# Reading a Greasy Helical Surface: Exercises in Nanobody Design

How does a binder hold on to a surface that offers very little to grab? The target here is an ArsR family transcriptional regulator from Nocardioides aurantiacus, a member of a family of bacterial proteins that bind DNA and switch genes on or off. The binder is a nanobody, a single antibody domain that reaches its target mostly through three loops, CDR1, CDR2 and CDR3.

Target sequence: MTVPEPTPAQTDLPAIDKVVHEPARMAILSVLDAVAEADFTFLETMLGLSKGNLSSHLTRLEVAGLITVKKSFRGRRQRTTVCITAQGRRARKEHWEQLERLHDLMRD

Starting nanobody sequence: EVQLQASGGGLVQAGGSLRLSCAASRSLFSVVFMGWYRQAPGKQRELVASITLFGTTNYPDSVKGRFAISRDNAENTVYLQMNSLKPEDTAVYYCNTIPFSGGNFWGQGTQVTVSS

This is the structural model for those sequences.
Amino acid sequence: MTVPEPTPAQTDLPAIDKVVHEPARMAILSVLDAVAEADFTFLETMLGLSKGNLSSHLTRLEVAGLITVKKSFRGRRQRTTVCITAQGRRARKEHWEQLERLHDLMRD
Amino acid sequence: EVQLQASGGGLVQAGGSLRLSCAASRSLFSVVFMGWYRQAPGKQRELVASITLFGTTNYPDSVKGRFAISRDNAENTVYLQMNSLKPEDTAVYYCNTIPFSGGNFWGQGTQVTVSS
């Protein structure tokens, strides 16, 4: 007769936490939280990311439900507008609080 | 809560130089964006220099090669070096930051006047 050792608490991170752990995606959410919505060119400027890199991060954030992406036209030019969702604001805030707690533990 | 104080403006002759300073009440190493904007009378505020989390700087063509943004983390200060100034650079200059902790903070403006 053996009593199984208790397993540790669930170690899997929610999918949202994995998405926001990436510094570039956290930075995107922080900008969008500050300005509410932005077009693609504005985000390139604010973050200093290449078009391909930014596009990839936006796709990951959109799939996770943290932003919405709307494509429209201004004349013949395509315009991409990005907004943070309520879930995105919460995920950003929760992740920052985790980083802040880690930082406090490392101070003394 | 980040408080920003911009200084270093003044009157300068065309072709001259000025260095603007933006002192922050907190460390700037945890920011997504640091930028300098300007606004001339009757015009919209425009970005003239920025530095991002990743160290990338950005300048519009109107000031590229003449303006340089830099930061000094030990002094919690961001600088805008403005060289080869033109009368068209006359404006109120504002510093701005977006930190990871949240918010969008602006300094009070500093007047730059370039005489011909």
């Amino acid at each position: 007769m053996t009593v199984p050792e208790p397993t540790p608490a669930q170690t899997d991170l929610p999918a949202i936490d994995k998405v926001v752990h990436e510094p570039a995606r956290m930075a995107i959410l922080s900008v969008l939280d500050a300005v509410a919505e932005a077009d693609f060119t504005f985000l390139e400027t604010m973050l200093g990311l290449s078009k391909g890199n930014l596009s990839s991060h936006l796709t990951r954030l959109e799939v996770a439900g943290l932003i919405t992406v709307k494509k429209s036209f201004r004349g013949r030019r395509q315009r991409t507008t990005v907004c943070i969702t309520a879930q995105g604001r919460r995920a950003r805030k929760e992740h920052w609080e985790q980083l802040e707690r880690l930082h406090d533990l490392m101070r003394d | 809560e980040v408080q920003l104080q911009a200084s270093g403006g003044g009157l300068v002759q065309a072709g001259g130089s000025l260095r603007l300073s933006c002192a922050a009440s907190r460390s700037l190493f945890s920011v997504v964006f640091m930028g300098w904007y300007r606004q001339a009378p009757g015009k919209q505020r425009e970005l003239v220099a920025s530095i991002t989390l990743f160290g990338t700087t950005n300048y519009p063509d109107s000031v590229k090669g003449r303006f340089a943004i830099s930061r000094d983390n030990a002094e919690n200060t961001v600088y805008l070096q403005m060289n080869s100034l033109k009368p068209e650079d006359t404006a109120v200059y504002y510093c701005n930051t977006i930190p990871f902790s949240g918010g969008n903070f602006w300094g009070q403006g500093t007047q730059v006047t370039v005489s011909s």

Residues are numbered sequentially along each chain, so the nanobody numbers may differ from standard antibody schemes.

The site on the target is built mostly from helices. It is rich in small and nonpolar side chains, among them A24, A27, A34, V31 and M46, with the broad aromatic ring of W96 and the charged R92 toward one side. A short loop, G48 and L49, adds exposed backbone. The problem is to match a mostly nonpolar surface closely while satisfying the few polar groups around it.

All structures and binding outcomes here come from computation, and only experiments could confirm them. Each variant is compared with the incumbent, the best design so far, which at first is the starting nanobody.

## 1. N58->S

Suppose someone swapped in N58->S, near the end of the binder's CDR2. Would that be an upgrade for binding?

No, more of a wash: predicted binding is about the same, and the incumbent stays. N58 has only a marginal contact with the target's T45, and S58 has no steady contact at all. Elsewhere, the binder's F29 comes to rest against the target's W96. With so little resting on N58 in this model, a shorter polar side chain plausibly costs little.

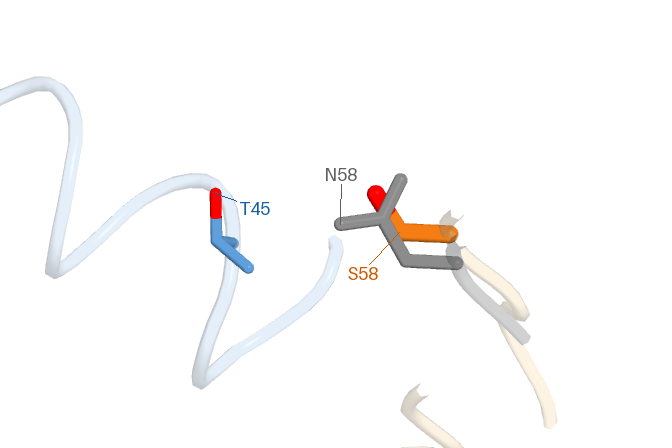
Close-up of N58->S near the target's T45, with the old side chain in gray, the new one in orange and the target in blue. Here and below, any dashes link polar atoms that lie close in one sampled model; the text goes by what most predictions agree on, which may be fewer bonds.

## 2. F33->W

I'm worried F33->W, in the binder's CDR1, might wreck binding. Should I be?

Yes, binding is predicted to worsen, and F33 is kept. The phenylalanine sits against the target's M46. With tryptophan, the model does not settle on a reliable arrangement, so the new contacts cannot be read. Both side chains are aromatic and nonpolar, so the likelier difficulty is size: the larger ring system may not fit where phenylalanine does.

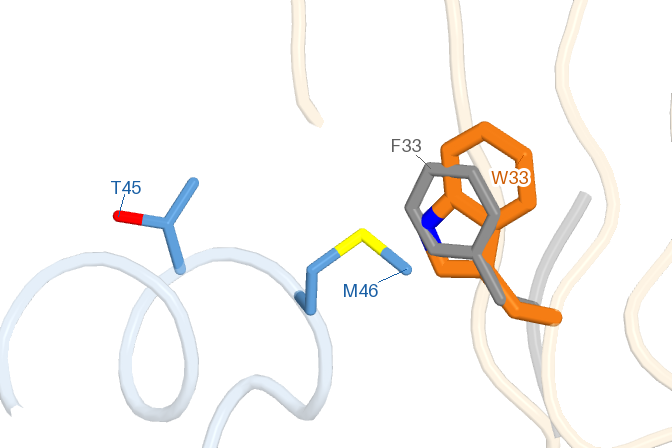
Close-up of F33->W with the target's T45 and M46.

## 3. S101->D

State whether S101->D, in the binder's CDR3, is favourable or unfavourable for binding.

Unfavourable, and by a large margin in the prediction, so the incumbent keeps its serine. S101 lies against the target's W96. D101 leaves the model without a dependable pose. Aspartate is not much bigger than serine, which makes its negative charge the probable culprit beside a large aromatic ring.

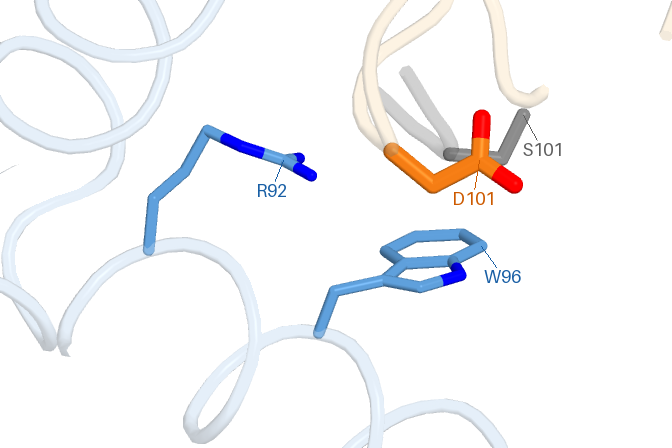
Close-up of S101->D with the target's R92 and W96, the variant laid onto the earlier design's pose.

## 4. T56->S

Would you kindly tell me whether the T56->S variant, in the binder's CDR2, is a gain or a loss for binding, in your view?

Seemingly neither; the prediction is a wash, and T56 stays. The threonine rests on the target's G48, while the serine only grazes it. The replacement removes one methyl group and keeps the hydroxyl, a small change that the interface appears to tolerate.

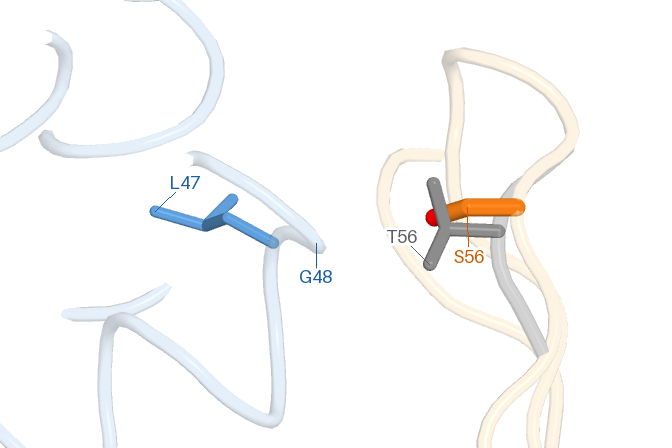
Close-up of T56->S with the target's L47 and G48.

## 5. S101->Y

Suppose someone swapped in S101->Y, in CDR3. Would that be an upgrade for binding?

No, a downgrade: binding is predicted to be worse, and the incumbent is unchanged. S101 touches the target's W96, and one might hope that a second aromatic ring would enjoy that company. Instead, the model finds no arrangement it can trust. Tyrosine carries no charge here, so bulk is the more natural suspect.

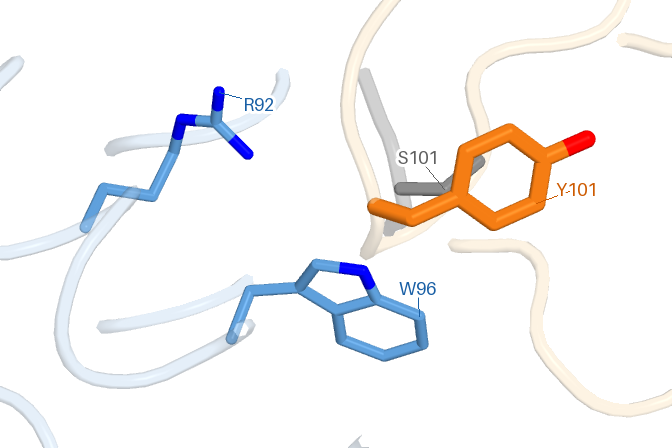
Close-up of S101->Y with the target's R92 and W96.

## 6. L53->T

I'm worried L53->T, in the binder's CDR2, might wreck binding. Should I be?

No, it should enhance it: the variant is predicted to bind better and becomes the new incumbent. L53 only brushes the target's P23 and A27, and T53 makes no steady contact with either. Meanwhile the neighbouring F54 gains a contact with A27. Perhaps the smaller, more polar side chain leaves F54 freer to use that nonpolar patch, though the contacts alone do not prove it.

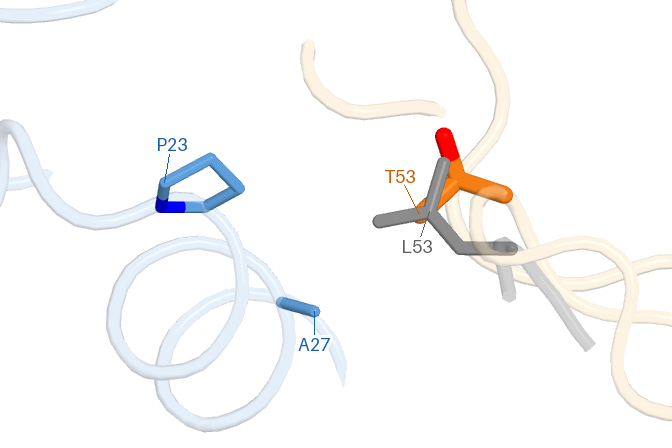
Close-up of L53->T with the target's P23 and A27.

## 7. V32->I

State whether V32->I, in the binder's CDR1, is favourable or unfavourable for binding.

Unfavourable: predicted binding worsens, so V32 remains alongside the T53 already carried forward. The contact list would suggest otherwise. V32 touches the target's A27, whereas I32 touches A27, S30 and V31, and the side chain of the binder's T56 gains a hydrogen bond to the backbone of G48. The contacts do not explain the loss. Crowding from the extra carbon is possible, but more contacts do not guarantee a better fit.

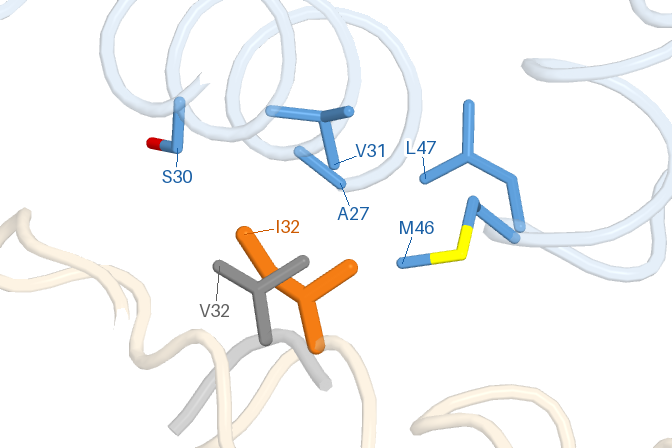
Close-up of V32->I with the target's A27, S30, V31, M46 and L47.

## 8. T52->S

Would you kindly tell me whether the T52->S variant, in CDR2, is a gain or a loss for binding, in your view?

Seemingly a gain: predicted binding improves, and S52 joins T53 in the new incumbent. T52 rests against the target's L47. S52 keeps that contact, and its side chain adds a hydrogen bond to the L47 backbone. Both residues carry a hydroxyl, so the smaller size of serine may be what lets it make the bond.

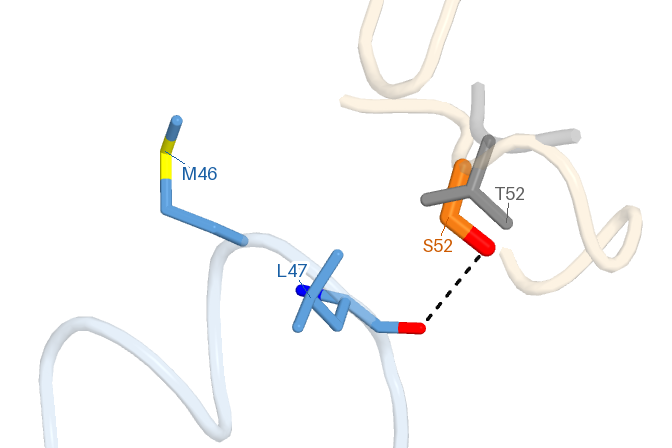
Close-up of T52->S with the target's M46 and L47.

## 9. F33->Y

Suppose someone swapped in F33->Y, in CDR1. Would that be an upgrade for binding?

No, a downgrade: the variant is predicted to bind worse, and F33 stays. Both the old and the new ring lie against the target's M46, so the contacts show no difference. What has changed is a hydroxyl group, and a plausible reading is that this added polarity is poorly repaid beside a nonpolar methionine.

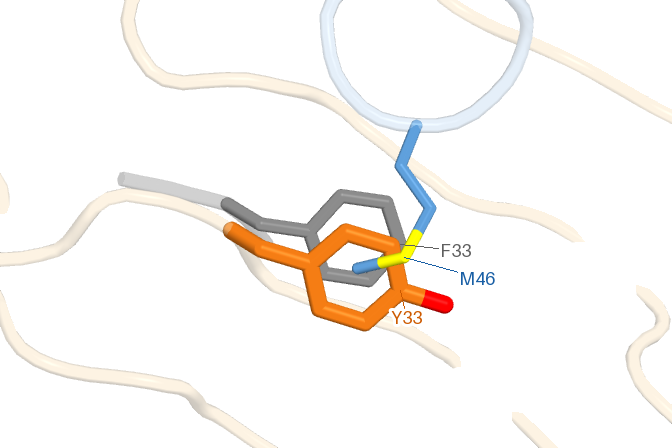
Close-up of F33->Y with the target's M46.

## 10. F33->G

I'm worried F33->G, in CDR1, might wreck binding. Should I be?

Yes, binding is predicted to worsen, and severely; the incumbent is untouched. F33 covers the target's M46, but glycine has no side chain with which to do so, and the model no longer yields a pose worth trusting. Losing the whole nonpolar ring is the simplest explanation.

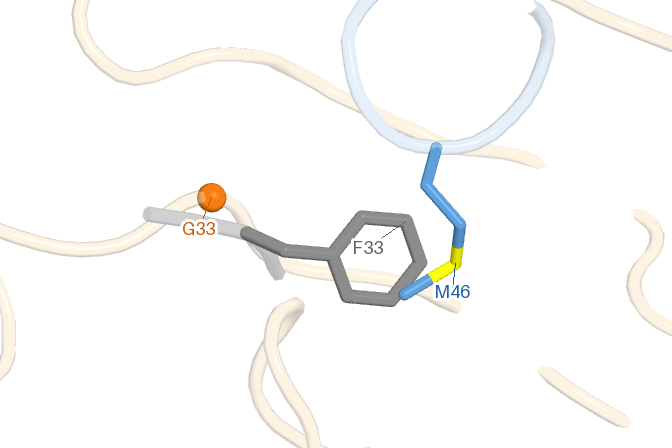
Close-up of F33->G with the target's M46, the variant laid onto the earlier design's pose.

## 11. T53->E

State whether T53->E, in CDR2, is favourable or unfavourable for binding.

Unfavourable, with a large predicted loss, so T53 is retained. The contacts on either side are slender: T53 skims the target's A27, and E53 skims P23. So little changes that contacts alone cannot account for the size of the drop. The likely reason is the new negative charge, which finds no partner in the model and sits close to nonpolar residues.

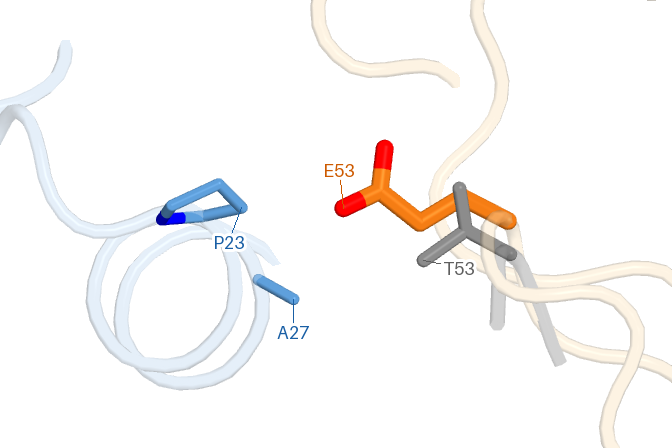
Close-up of T53->E with the target's P23 and A27.

## 12. F54->Y

Would you kindly tell me whether the F54->Y variant, in CDR2, is a gain or a loss for binding, in your view?

Seemingly a loss: binding is predicted to be worse, and F54 stays. The phenylalanine reaches the target's P23, A24, A27 and L49. Tyrosine keeps A24 and L49 and adds a side-chain hydrogen bond to the A24 backbone, but gives up P23 and A27. The new bond apparently does not make up for the lost nonpolar contact.

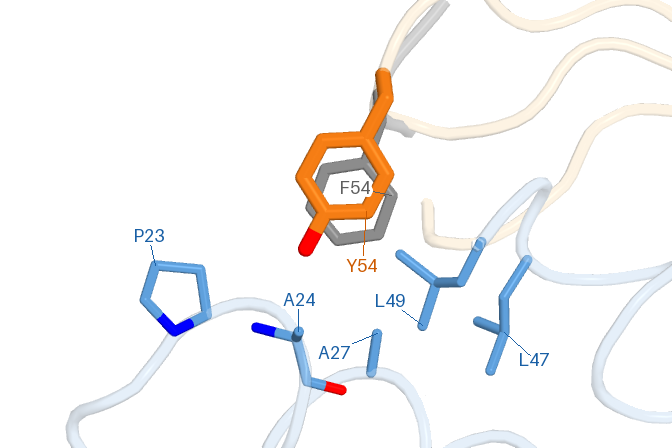
Close-up of F54->Y with the target's P23, A24, A27, L47 and L49.

## 13. F33->D

Suppose someone swapped in F33->D, in CDR1. Would that be an upgrade for binding?

No, a downgrade, and a large one by prediction; the incumbent keeps F33. The phenylalanine's contact with the target's M46 is nonpolar on both sides. Aspartate is smaller and negatively charged, a poor match for methionine on both counts, and the model cannot place the variant with any assurance.

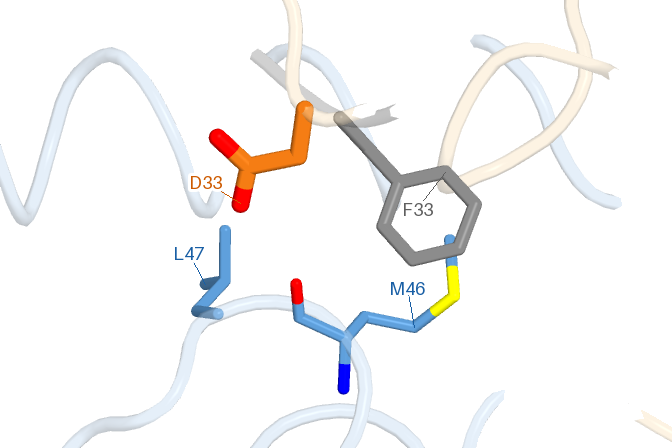
Close-up of F33->D with the target's M46 and L47, the variant laid onto the earlier design's pose.

## 14. S50->V

I'm worried S50->V, at the start of the binder's CDR2, might wreck binding. Should I be?

No, it should enhance it, with a large predicted gain. V50 joins S52 and T53 in the new incumbent. S50 hardly meets the target's T45, while V50 sits firmly against T45 and M46. Around it, the binder's F33 gains V31, the binder's own L47 gains M46, and the side chain of T56 forms a hydrogen bond to the backbone of the target's L47. A larger, nonpolar side chain probably suits this spot beside methionine better than serine does.

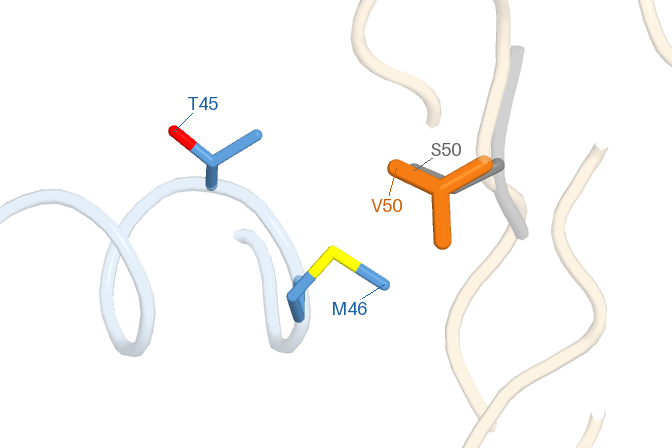
Close-up of S50->V with the target's T45 and M46.

## 15. S101->W

State whether S101->W, in CDR3, is favourable or unfavourable for binding.

Unfavourable, and predicted to be far worse, so S101 is kept. Serine and tryptophan both touch the target's W96, so that contact is not what is lost. Elsewhere, the binder's V50 lets go of T45. Tryptophan's bulk may disturb the fit beyond its own position.

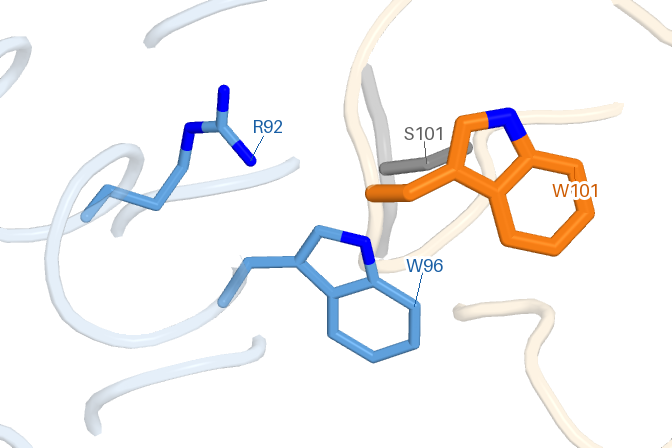
Close-up of S101->W with the target's R92 and W96.

## 16. F100->A

Would you kindly tell me whether the F100->A variant, in CDR3, is a gain or a loss for binding, in your view?

Seemingly a loss, and a heavy one in the prediction; F100 stays. The phenylalanine touches the target's M26, A27 and W96, and its backbone hydrogen-bonds to R92. A100 keeps the backbone bond and W96 but loses M26 and A27. The whole pose shifts. F33 picks up A27 and the target's L47, and the binder's Y37 meets F42, yet V32 loses A27, V50 loses T45, and S52 loses its hydrogen bond to the L47 backbone. Alanine is probably too small to fill the space the ring occupied.

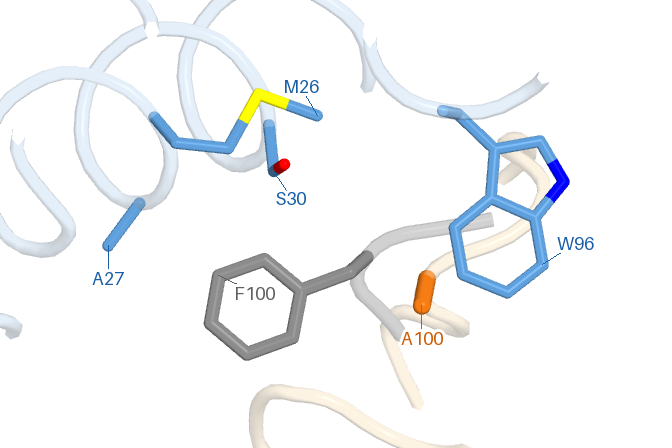
Close-up of F100->A with the target's M26, A27, S30 and W96.

## 17. F100->Q

Suppose someone swapped in F100->Q, in CDR3. Would that be an upgrade for binding?

No, a downgrade, again predicted to be large, and the incumbent stands. F100 brings a nonpolar ring to the target's M26, A27 and W96. Glutamine has some length but is polar and has no ring, and the model reaches no pose firm enough to interpret. Polarity in a nonpolar setting is the likely problem.

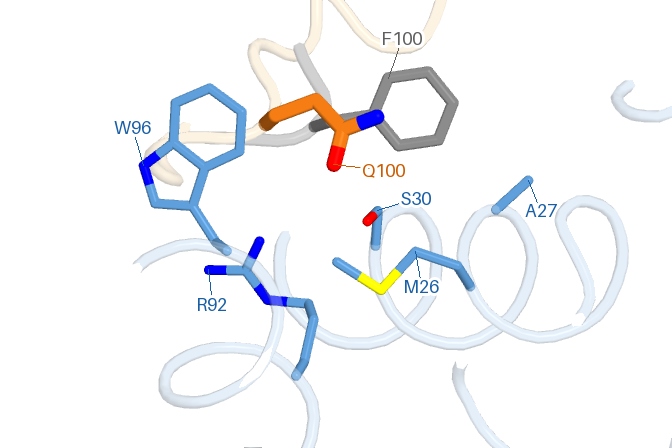
Close-up of F100->Q with the target's M26, A27, S30, R92 and W96.

## What this target wants from a binder

The best design overall is the incumbent after the S50->V replacement. It carries S50->V/T52->S/L53->T and is predicted to bind far better than the starting nanobody.

Final nanobody sequence: EVQLQASGGGLVQAGGSLRLSCAASRSLFSVVFMGWYRQAPGKQRELVAVISTFGTTNYPDSVKGRFAISRDNAENTVYLQMNSLKPEDTAVYYCNTIPFSGGNFWGQGTQVTVSS

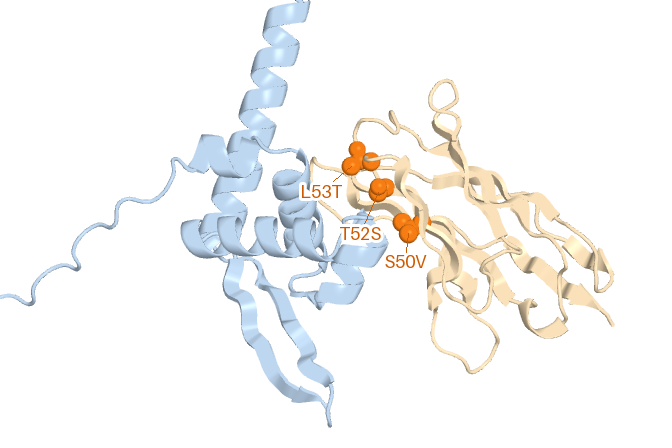
The whole final complex, with the target in pale blue, the binder in pale orange and the side chains that differ from the start as orange spheres.

The predictions favor a nonpolar core anchored by aromatic rings. Phenylalanine is the best choice tried at positions 33, 54 and 100. At 33, tryptophan and tyrosine are worse, and glycine and aspartate far worse. At 54, only tyrosine was tried, and it loses ground. At 100, alanine and glutamine both cost a great deal, so the ring against the target's M26, A27 and W96 seems essential.

Between those rings, size matters. Position 50 favors valine over serine, against T45 and M46. Position 52 favors serine over threonine, with a hydrogen bond to the L47 backbone. Position 32 favors valine over isoleucine, for reasons the contacts leave open. Position 101, beside W96, favors a small, uncharged serine; tyrosine, tryptophan and aspartate all fare worse there. Position 53 favors threonine over leucine and strongly disfavors glutamate.

Positions 56 and 58 tolerate serine, but those tests came before the other CDR2 replacements. In the final model both side chains hydrogen-bond to target backbone, T56 to L47 and N58 to T45, so that tolerance may no longer hold. I98, which touches V31 and A34, was never varied.

What the predictions advise against is negative charge at 33, 53 or 101, lost or polar side chains where F100 sits, and added bulk beside W96. They also caution against counting contacts: a variant can touch more of the target and still be expected to bind less well.